# Nanobody design against a Veillonella DUF1292 protein

The target was a DUF1292 domain-containing protein from Veillonella montpellierensis, possibly just one domain of it.

Target sequence: MSAEELDMEYPVVQFDTEDGIVEFIEFRTVTYNDMEYAVLIPTEDVHNDEPAIMICRKDQEDGEDIYVEPTEEEFNAVADLVMAEYGEDL

Its site combined hydrophobic strand residues (F15, V22, F24, I53, M54), a helical patch (F75, A79, M83) and acidic residues (D19, E44, D45, E50).

The binder was a 120-residue nanobody, numbered sequentially along its chain. Each mutant was made from the best design so far, the parent, and compared with it. All structures and effects on binding were computed, not measured.

Starting nanobody: EVQLVESGGGLVQPGGSLRLSCAASGFTISTYRMAWFRQAPGKEREFVAESREGDLFYYGASVVGRFTMSRDDSKNTVYLQMNSLRAEDTAVYYCAATEESLRGSEMKYWGQGTLVTVSS

In silico complex, binder last:
């Protein structure tokens, strides 16, 4: 999948860090225990054969999506679901 | 002098768990990109996990959900918790570090490696 196809198909998520803005694409989402989790791929990795993967929980705050670090239990369970459903795409 | 010293490798059965440690000296890990790589016999070195910006942890697809990286700034140490181990996880595991913030830049410092063997 080319970088142009990724940009057209997936939302871009930005995190404000001490070193500036870090950008990800939101590649997929999964549901676990009635919570939604995002599979994020760094935009600088879109051309890599083996991109890095980050998983966040999507919480709601005043009607807006916020991205938070999952607990270890959430991370392990969600990652299993992601690999079962989308492992061929990663 | 900068040093990275891995420990915790060993022989473990499939399905088992192992926790690797990487003690850093000569620099403070909180300002560095810290990473784990592995190399199996006859294969190229493979990215495993990286800590960027402290709380941002990235994983290779082959290990996501089974391995968890963490760091303890007070001990200047990073860890790799490896669960649900498989034969294909057999490799020498390396800790690596760089002060360069650009993702994709070469790691500057490497540890000696610690061997993990997953076999019944």
């Amino acid at each position: 999948m080319s970088a142009e196809e990724l940009d057209m198909e997936y939302p871009v998520v930005q995190f404000d860090t001490e070193d500036g803005i870090v950008e990800f694409i939101e590649f997929r989402t999964v549901t676990y225990n009635d919570m939604e989790y995002a599979v994020l791929i760094p935009t600088e990795d879109v051309h890599n054969d083996e991109p890095a993967i980050m998983i966040c929980r999507k919480d709601q705050e005043d009607g807006e999506d916020i991205y938070v670090e999952p607990t270890e239990e959430e991370f392990n369970a969600v990652a299993d679901l992601v690999m079962a459903e989308y492992g061929e795409d990663l | 002098e900068v040093q990275l010293v891995e420990s915790g490798g060993g022989l473990v059965q499939p399905g088992g768990s192992l926790r690797l440690s990487c003690a850093a000296s000569g620099f403070t890990i909180s300002t560095y990109r810290m990473a784990w790589f592995r190399q199996a016999p006859g294969k190229e070195r493979e990215f495993v996990a990286e800590s960027r910006e402290g709380d941002l942890f990235y994983y290779g697809a082959s290990v996501v959900g089974r391995f968890t990286m963490s760091r303890d700034d007070s001990k200047n140490t990073v860890y790799l918790q490896m669960n649900s181990l498989r034969a294909e996880d057999t490799a020498v595991y390396y800790c690596a570090a760089t002060e360069e913030s650009l993702r994709g830049s070469e790691m500057k410092y490497w540890g000696q490696g610690t061997l993990v063997t997953v076999s019944s």

Mutant 1. The edits L to V at position 56 and F to N at position 57, both in CDR2, ranked worse. L56 had packed against target F15 and M54, while F57 only grazed the target. The mutant had no reliable pose; valine may have been too short to reach that hydrophobic surface.

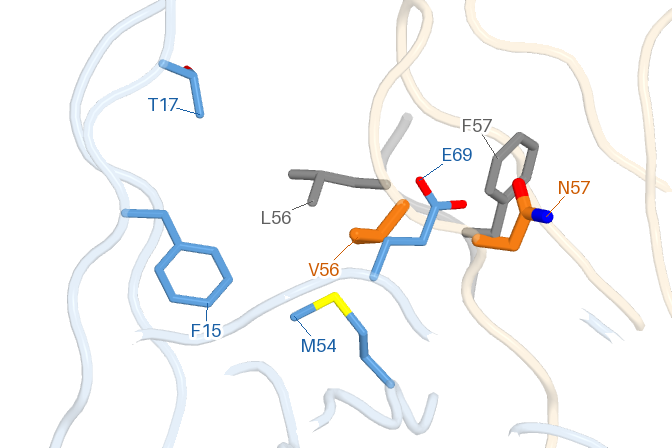
L to V at position 56 and F to N at position 57 near target F15, T17, M54 and E69, with old side chains gray, new ones orange and target residues blue. Only one of the repeated predictions is pictured each time, with dashes for its possible hydrogen bonds; the description keeps to bonds found in a majority of the models.

Mutant 2. Changing Y to G at position 59 (CDR2) and S to Y at position 101 (CDR3) gave a predicted loss. Y59 had rested on target F75 and formed a backbone hydrogen bond with target I53; S101 had only brushed target D19. Glycine removed the ring and added flexibility, possibly explaining the uncertain pose.

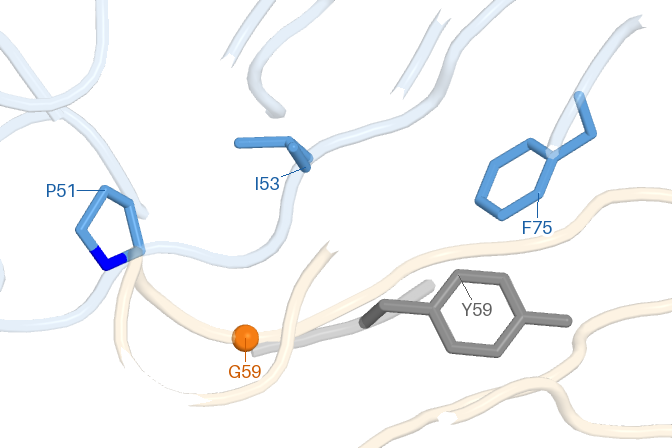
Y to G at position 59, with target P51, I53 and F75.

Mutant 3. With L to I at position 56 and Y to N at position 58, the modelled interface deteriorated. The ring of Y58 had covered target F24, P42 and A52, a nonpolar patch that small, polar asparagine probably suited poorly. Isoleucine also reshaped the neighbouring side chain, and no dependable pose emerged.

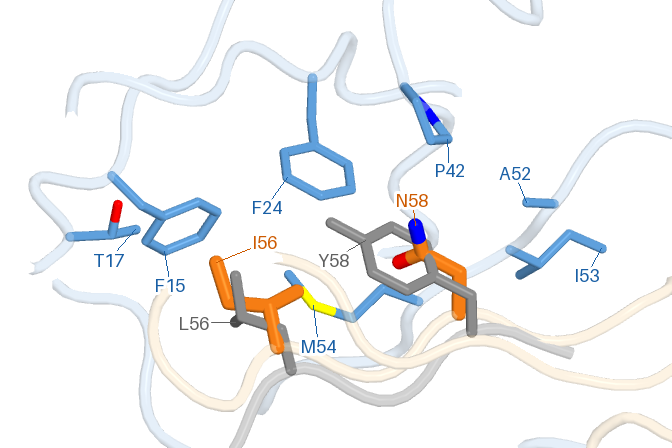
L to I at position 56 and Y to N at position 58, with target F15, F24, P42 and M54.

Mutant 4. D to S at position 55 with Y to S at position 59 was predicted to weaken binding. The complex could not be modelled convincingly. Since D55 had made no consistent contact, losing the tyrosine's packing on target F75 was the likelier cause.

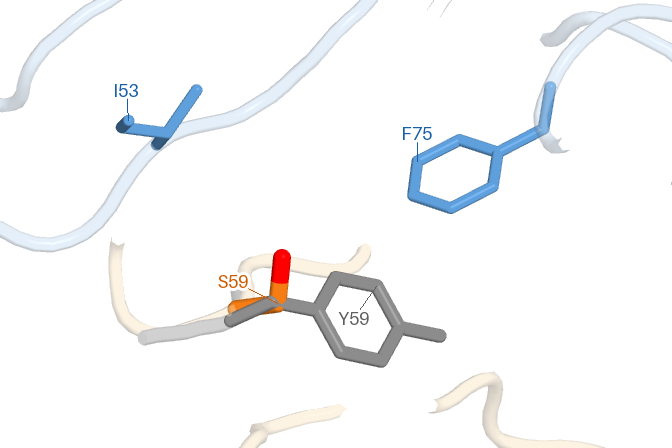
Y to S at position 59, with target I53 and F75.

Mutant 5. A mutant carrying L to A at position 56 and Y to L at position 59 ranked worse. Its placement was uncertain. Both side chains were hydrophobic, but alanine lacked the reach toward target F15 and M54, and leucine lacked a flat ring for target F75; either could have mattered.

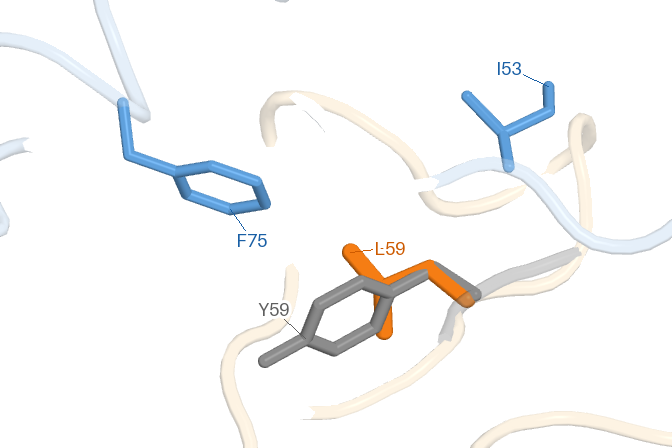
Y to L at position 59, overlaid on the parent's pose, with target I53 and F75.

Mutant 6. With E to T at position 53 in CDR2, the modelled interface improved. The glutamate had lain against target T17 and D19, close to the latter's negative charge. Neutral threonine hydrogen-bonded to D19 instead, plausibly relieving repulsion, although binder R52 lost its salt bridge to target E44. This became the parent.

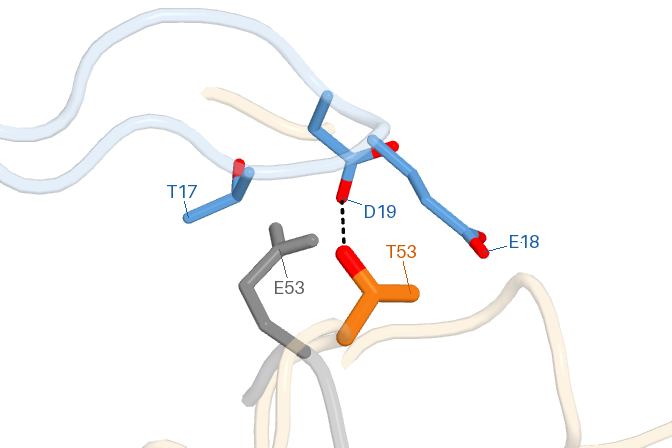
E to T at position 53, with target T17, E18 and D19.

Mutant 7. Y to T at position 59 with R to L at position 103 (CDR3) produced a large predicted loss. R103 had packed on target P42 and E44 and formed a salt bridge with D45. The pair removed both that charge and the ring on target F75, leaving no trustworthy pose.

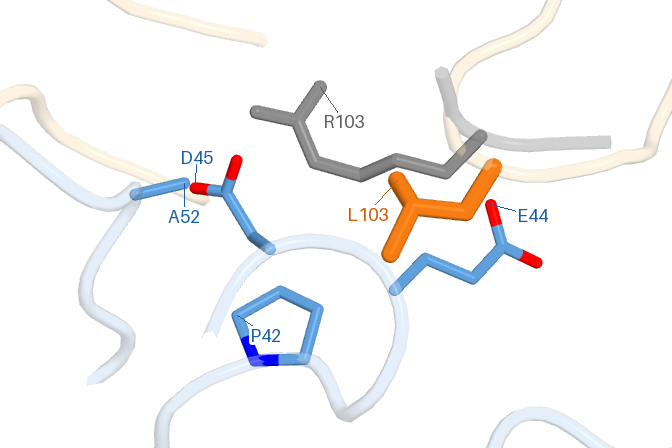
R to L at position 103, with target P42, E44, D45 and A52.

Mutant 8. On its own, L to A at position 56 ranked far worse. In this parent, leucine packed against target V22 and M54. A methyl group presumably left that space unfilled, and the model no longer settled on a binding mode.

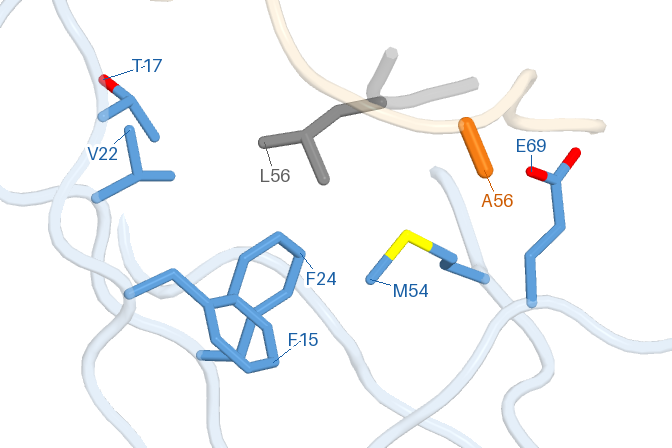
L to A at position 56, with target F15, V22, F24 and M54.

Mutant 9. After Y to L at position 58 and R to K at position 103, the nanobody was predicted to bind much more weakly. Keeping hydrophobicity beside target F24 and positive charge beside target D45 did not preserve a reliable pose. Side-chain shape may have mattered at either position.

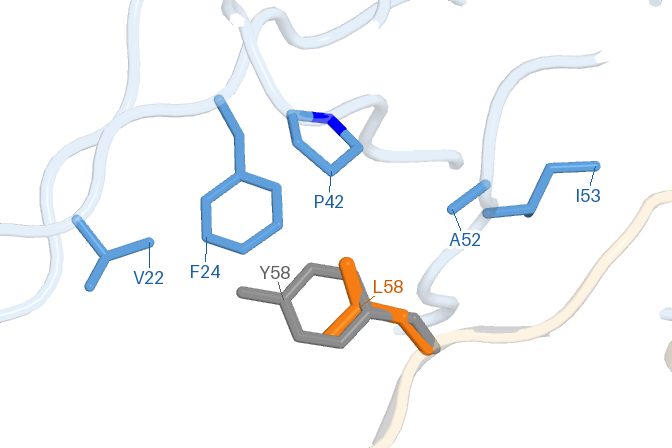
Y to L at position 58, overlaid on the parent's pose, with target F24, P42 and A52.

Mutant 10. The single edit L to V at position 56 caused a large predicted loss. The pose again became uncertain. Valine is one carbon shorter and branches nearer the backbone, so packing on target V22 and M54 apparently needed leucine's reach.

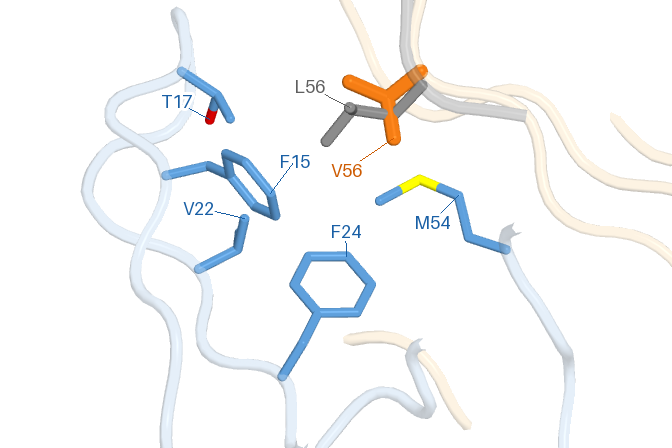
L to V at position 56, with target F15, V22, F24 and M54.

Mutant 11. G to R at position 54 (CDR2) with E to R at position 100 (CDR3) was predicted to strengthen binding. Neither old residue had made a steady contact. Both arginines formed salt bridges with target D19, and R54 also paired with target E18. Binder R52 gained bridges to target E44 and D45, while T53 lost its hydrogen bond. Positive charge probably suited this acidic surface, and both edits were kept.

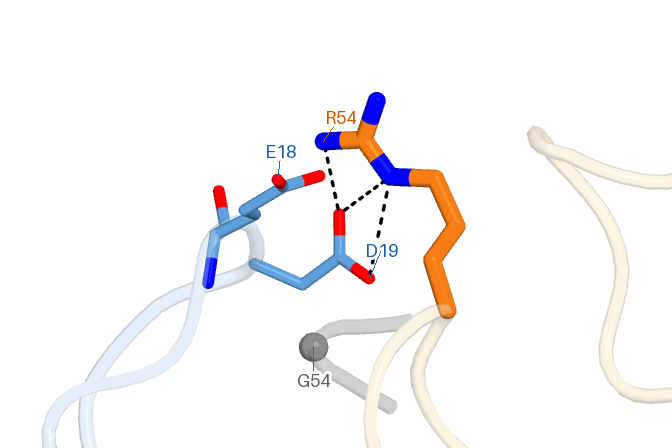
G to R at position 54, with the parent overlaid on the new pose beside target E18 and D19.

Mutant 12. Combining R to G at position 54 with R to G at position 103 ranked better. Position 54 gave up its salt bridges to target E18 and D19, whereas R103 had already stopped making steady contact. Binder L56 gained packing on target V22, and Y58 on target I53 and M54, so CDR2 may have seated more snugly. Both glycines were carried forward.

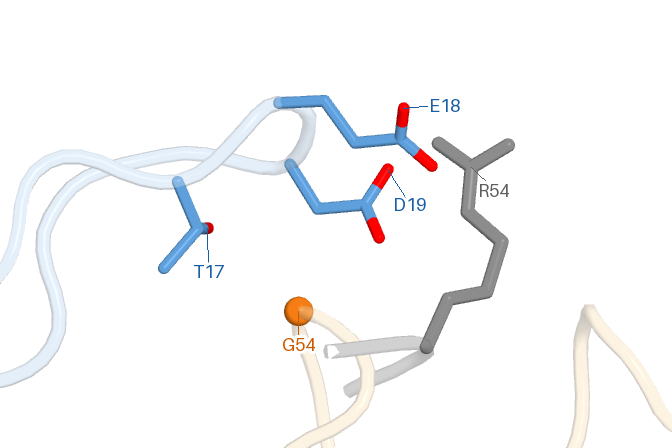
R to G at position 54, with target T17, E18 and D19.

Mutant 13. The modelled interface deteriorated sharply with G to D at position 54 and F to L at position 57. Glycine had skimmed target T17 and D19, but aspartate held no steady contact, perhaps repelled by the acidic loop. Position 57 remained marginal, and binder R52 lost its bridge to target D45.

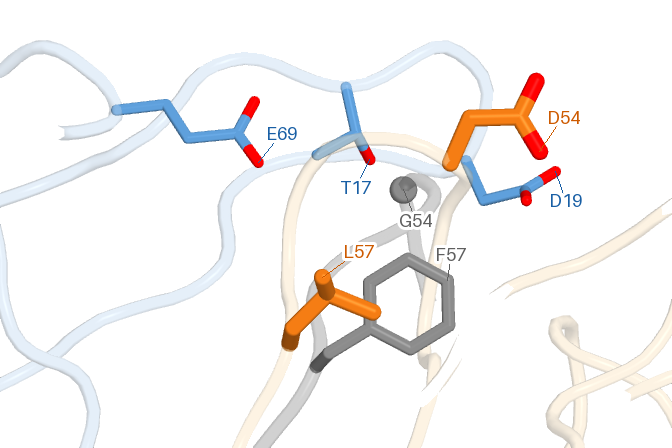
G to D at position 54 and F to L at position 57, with target T17, D19 and E69.

Mutant 14. F to P at position 57 with Y to F at position 58 ranked far worse. No convincing pose remained. Phenylalanine kept the ring that had contacted target F24, P42, A52, I53 and M54, so proline distorting the backbone was a plausible cause, though the missing hydroxyl could have contributed.

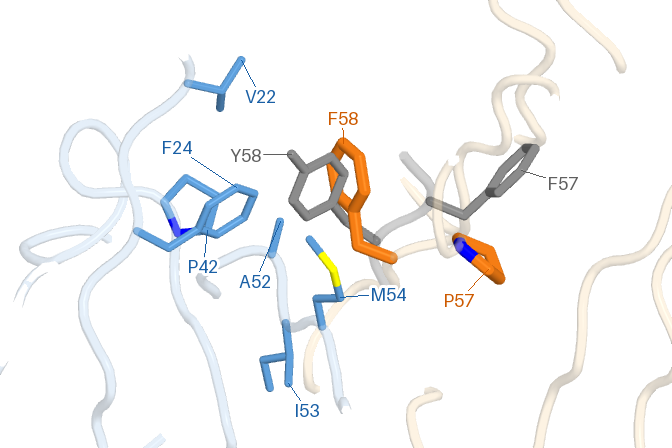
F to P at position 57 and Y to F at position 58, with target F24, P42, I53 and M54.

Mutant 15. R to I at position 52 with F to Y at position 57 was predicted to weaken binding greatly. Arginine's salt bridges to target E44 and D45 gave way to isoleucine packing on target F15, F24 and M54, while Y57 stayed peripheral. The pose shifted and binder Y58 left target F24, suggesting that the new hydrophobic contacts were a poor trade.

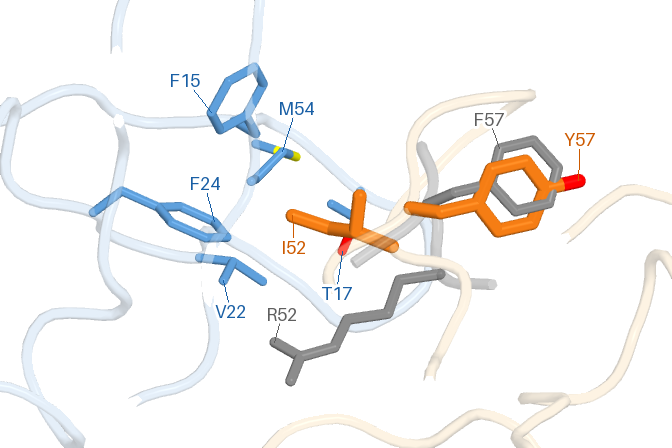
R to I at position 52 and F to Y at position 57, with the parent overlaid on the new pose beside target F15, F24 and M54.

Mutant 16. The edit T to E at position 53 gave a predicted gain. Glutamate kept threonine's packing on target D19 and V22, though it sat near the like charge of target E44. Binder R33 in CDR1 gained a salt bridge to E44. The contacts did not fully explain this reversal of mutant 6, but R100, now paired with target D19, may have made the acid easier to accommodate. The edit was retained.

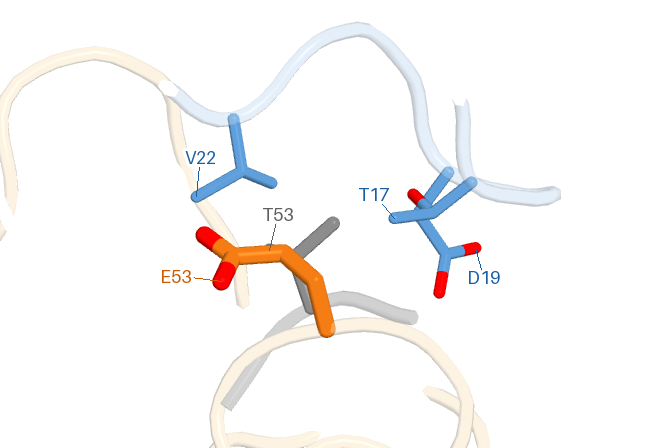
T to E at position 53, with target T17, D19 and V22.

Mutant 17. With E to I at position 53 and L to D at position 56, the nanobody ranked far worse. It could not be placed reliably. Putting a charge where leucine had packed on target F15 and M54 was probably costly, although the edit beside target D19 was not tested separately.

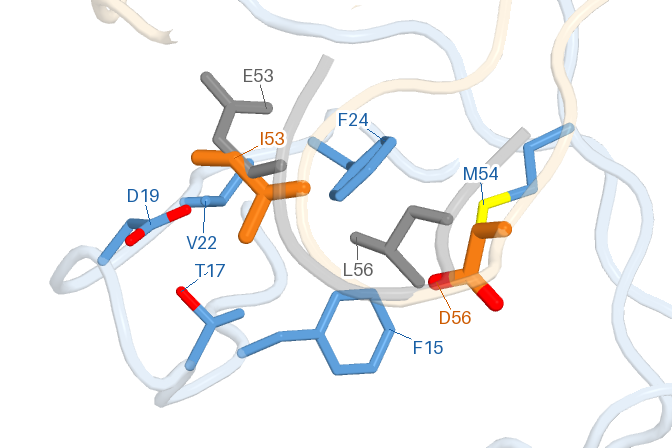
E to I at position 53 and L to D at position 56, with target F15, D19, V22 and M54.

Mutant 18. E to V at position 53 with Y to W at position 59 led to a large predicted loss. Tryptophan preserved the backbone bond to target I53 and the packing on F75. Valine touched target D19 but not V22, and two binder contacts disappeared: R33's salt bridge to target E44 and G54's backbone hydrogen bond to D19. Either edit could have been responsible.

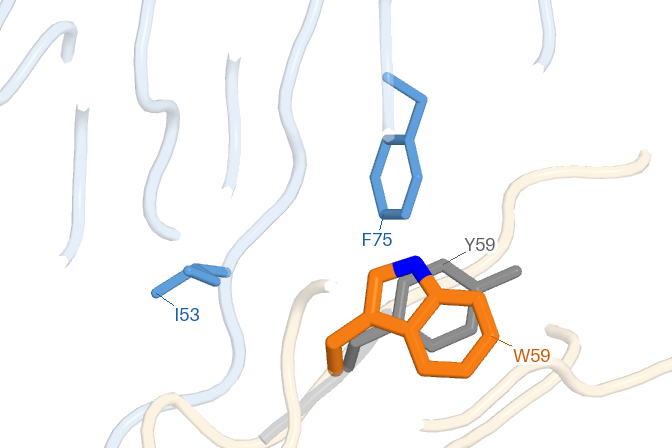
Y to W at position 59, with target I53 and F75.

The best design was mutant 16, which ranked far better than the start and had a confidently modelled interface. Its only net edits were E to R at position 100 and R to G at position 103.

Final nanobody: EVQLVESGGGLVQPGGSLRLSCAASGFTISTYRMAWFRQAPGKEREFVAESREGDLFYYGASVVGRFTMSRDDSKNTVYLQMNSLRAEDTAVYYCAATERSLGGSEMKYWGQGTLVTVSS

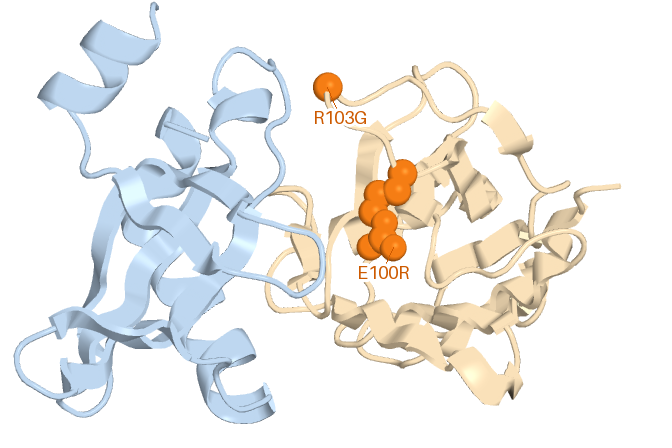
The final complex, with the target pale blue, the binder pale orange and side chains differing from the start as orange spheres.

Against this target, the predictions favored a hydrophobic CDR2 core: leucine at 56 on target F15 and M54, tyrosine at 58 over target F24, P42 and A52, and tyrosine at 59 on target F75, its backbone bonded to I53. Framework F47, A61 and V64 extended that packing. The evidence was clearest for L56, where single edits isolated the cost of shortening; the tyrosines were only changed alongside other positions.

Around this core, the predictions favored arginines facing acids, with binder R33 and R52 at target E44 and R100 at target D19. More charge was not always better, since glycines at 54 and 103 together outranked arginines, and the preference at 53 depended on the parent. They argued against shrinking the core residues or making them polar and, on the evidence of paired edits, against aspartate at 54, proline at 57 and isoleucine at 52.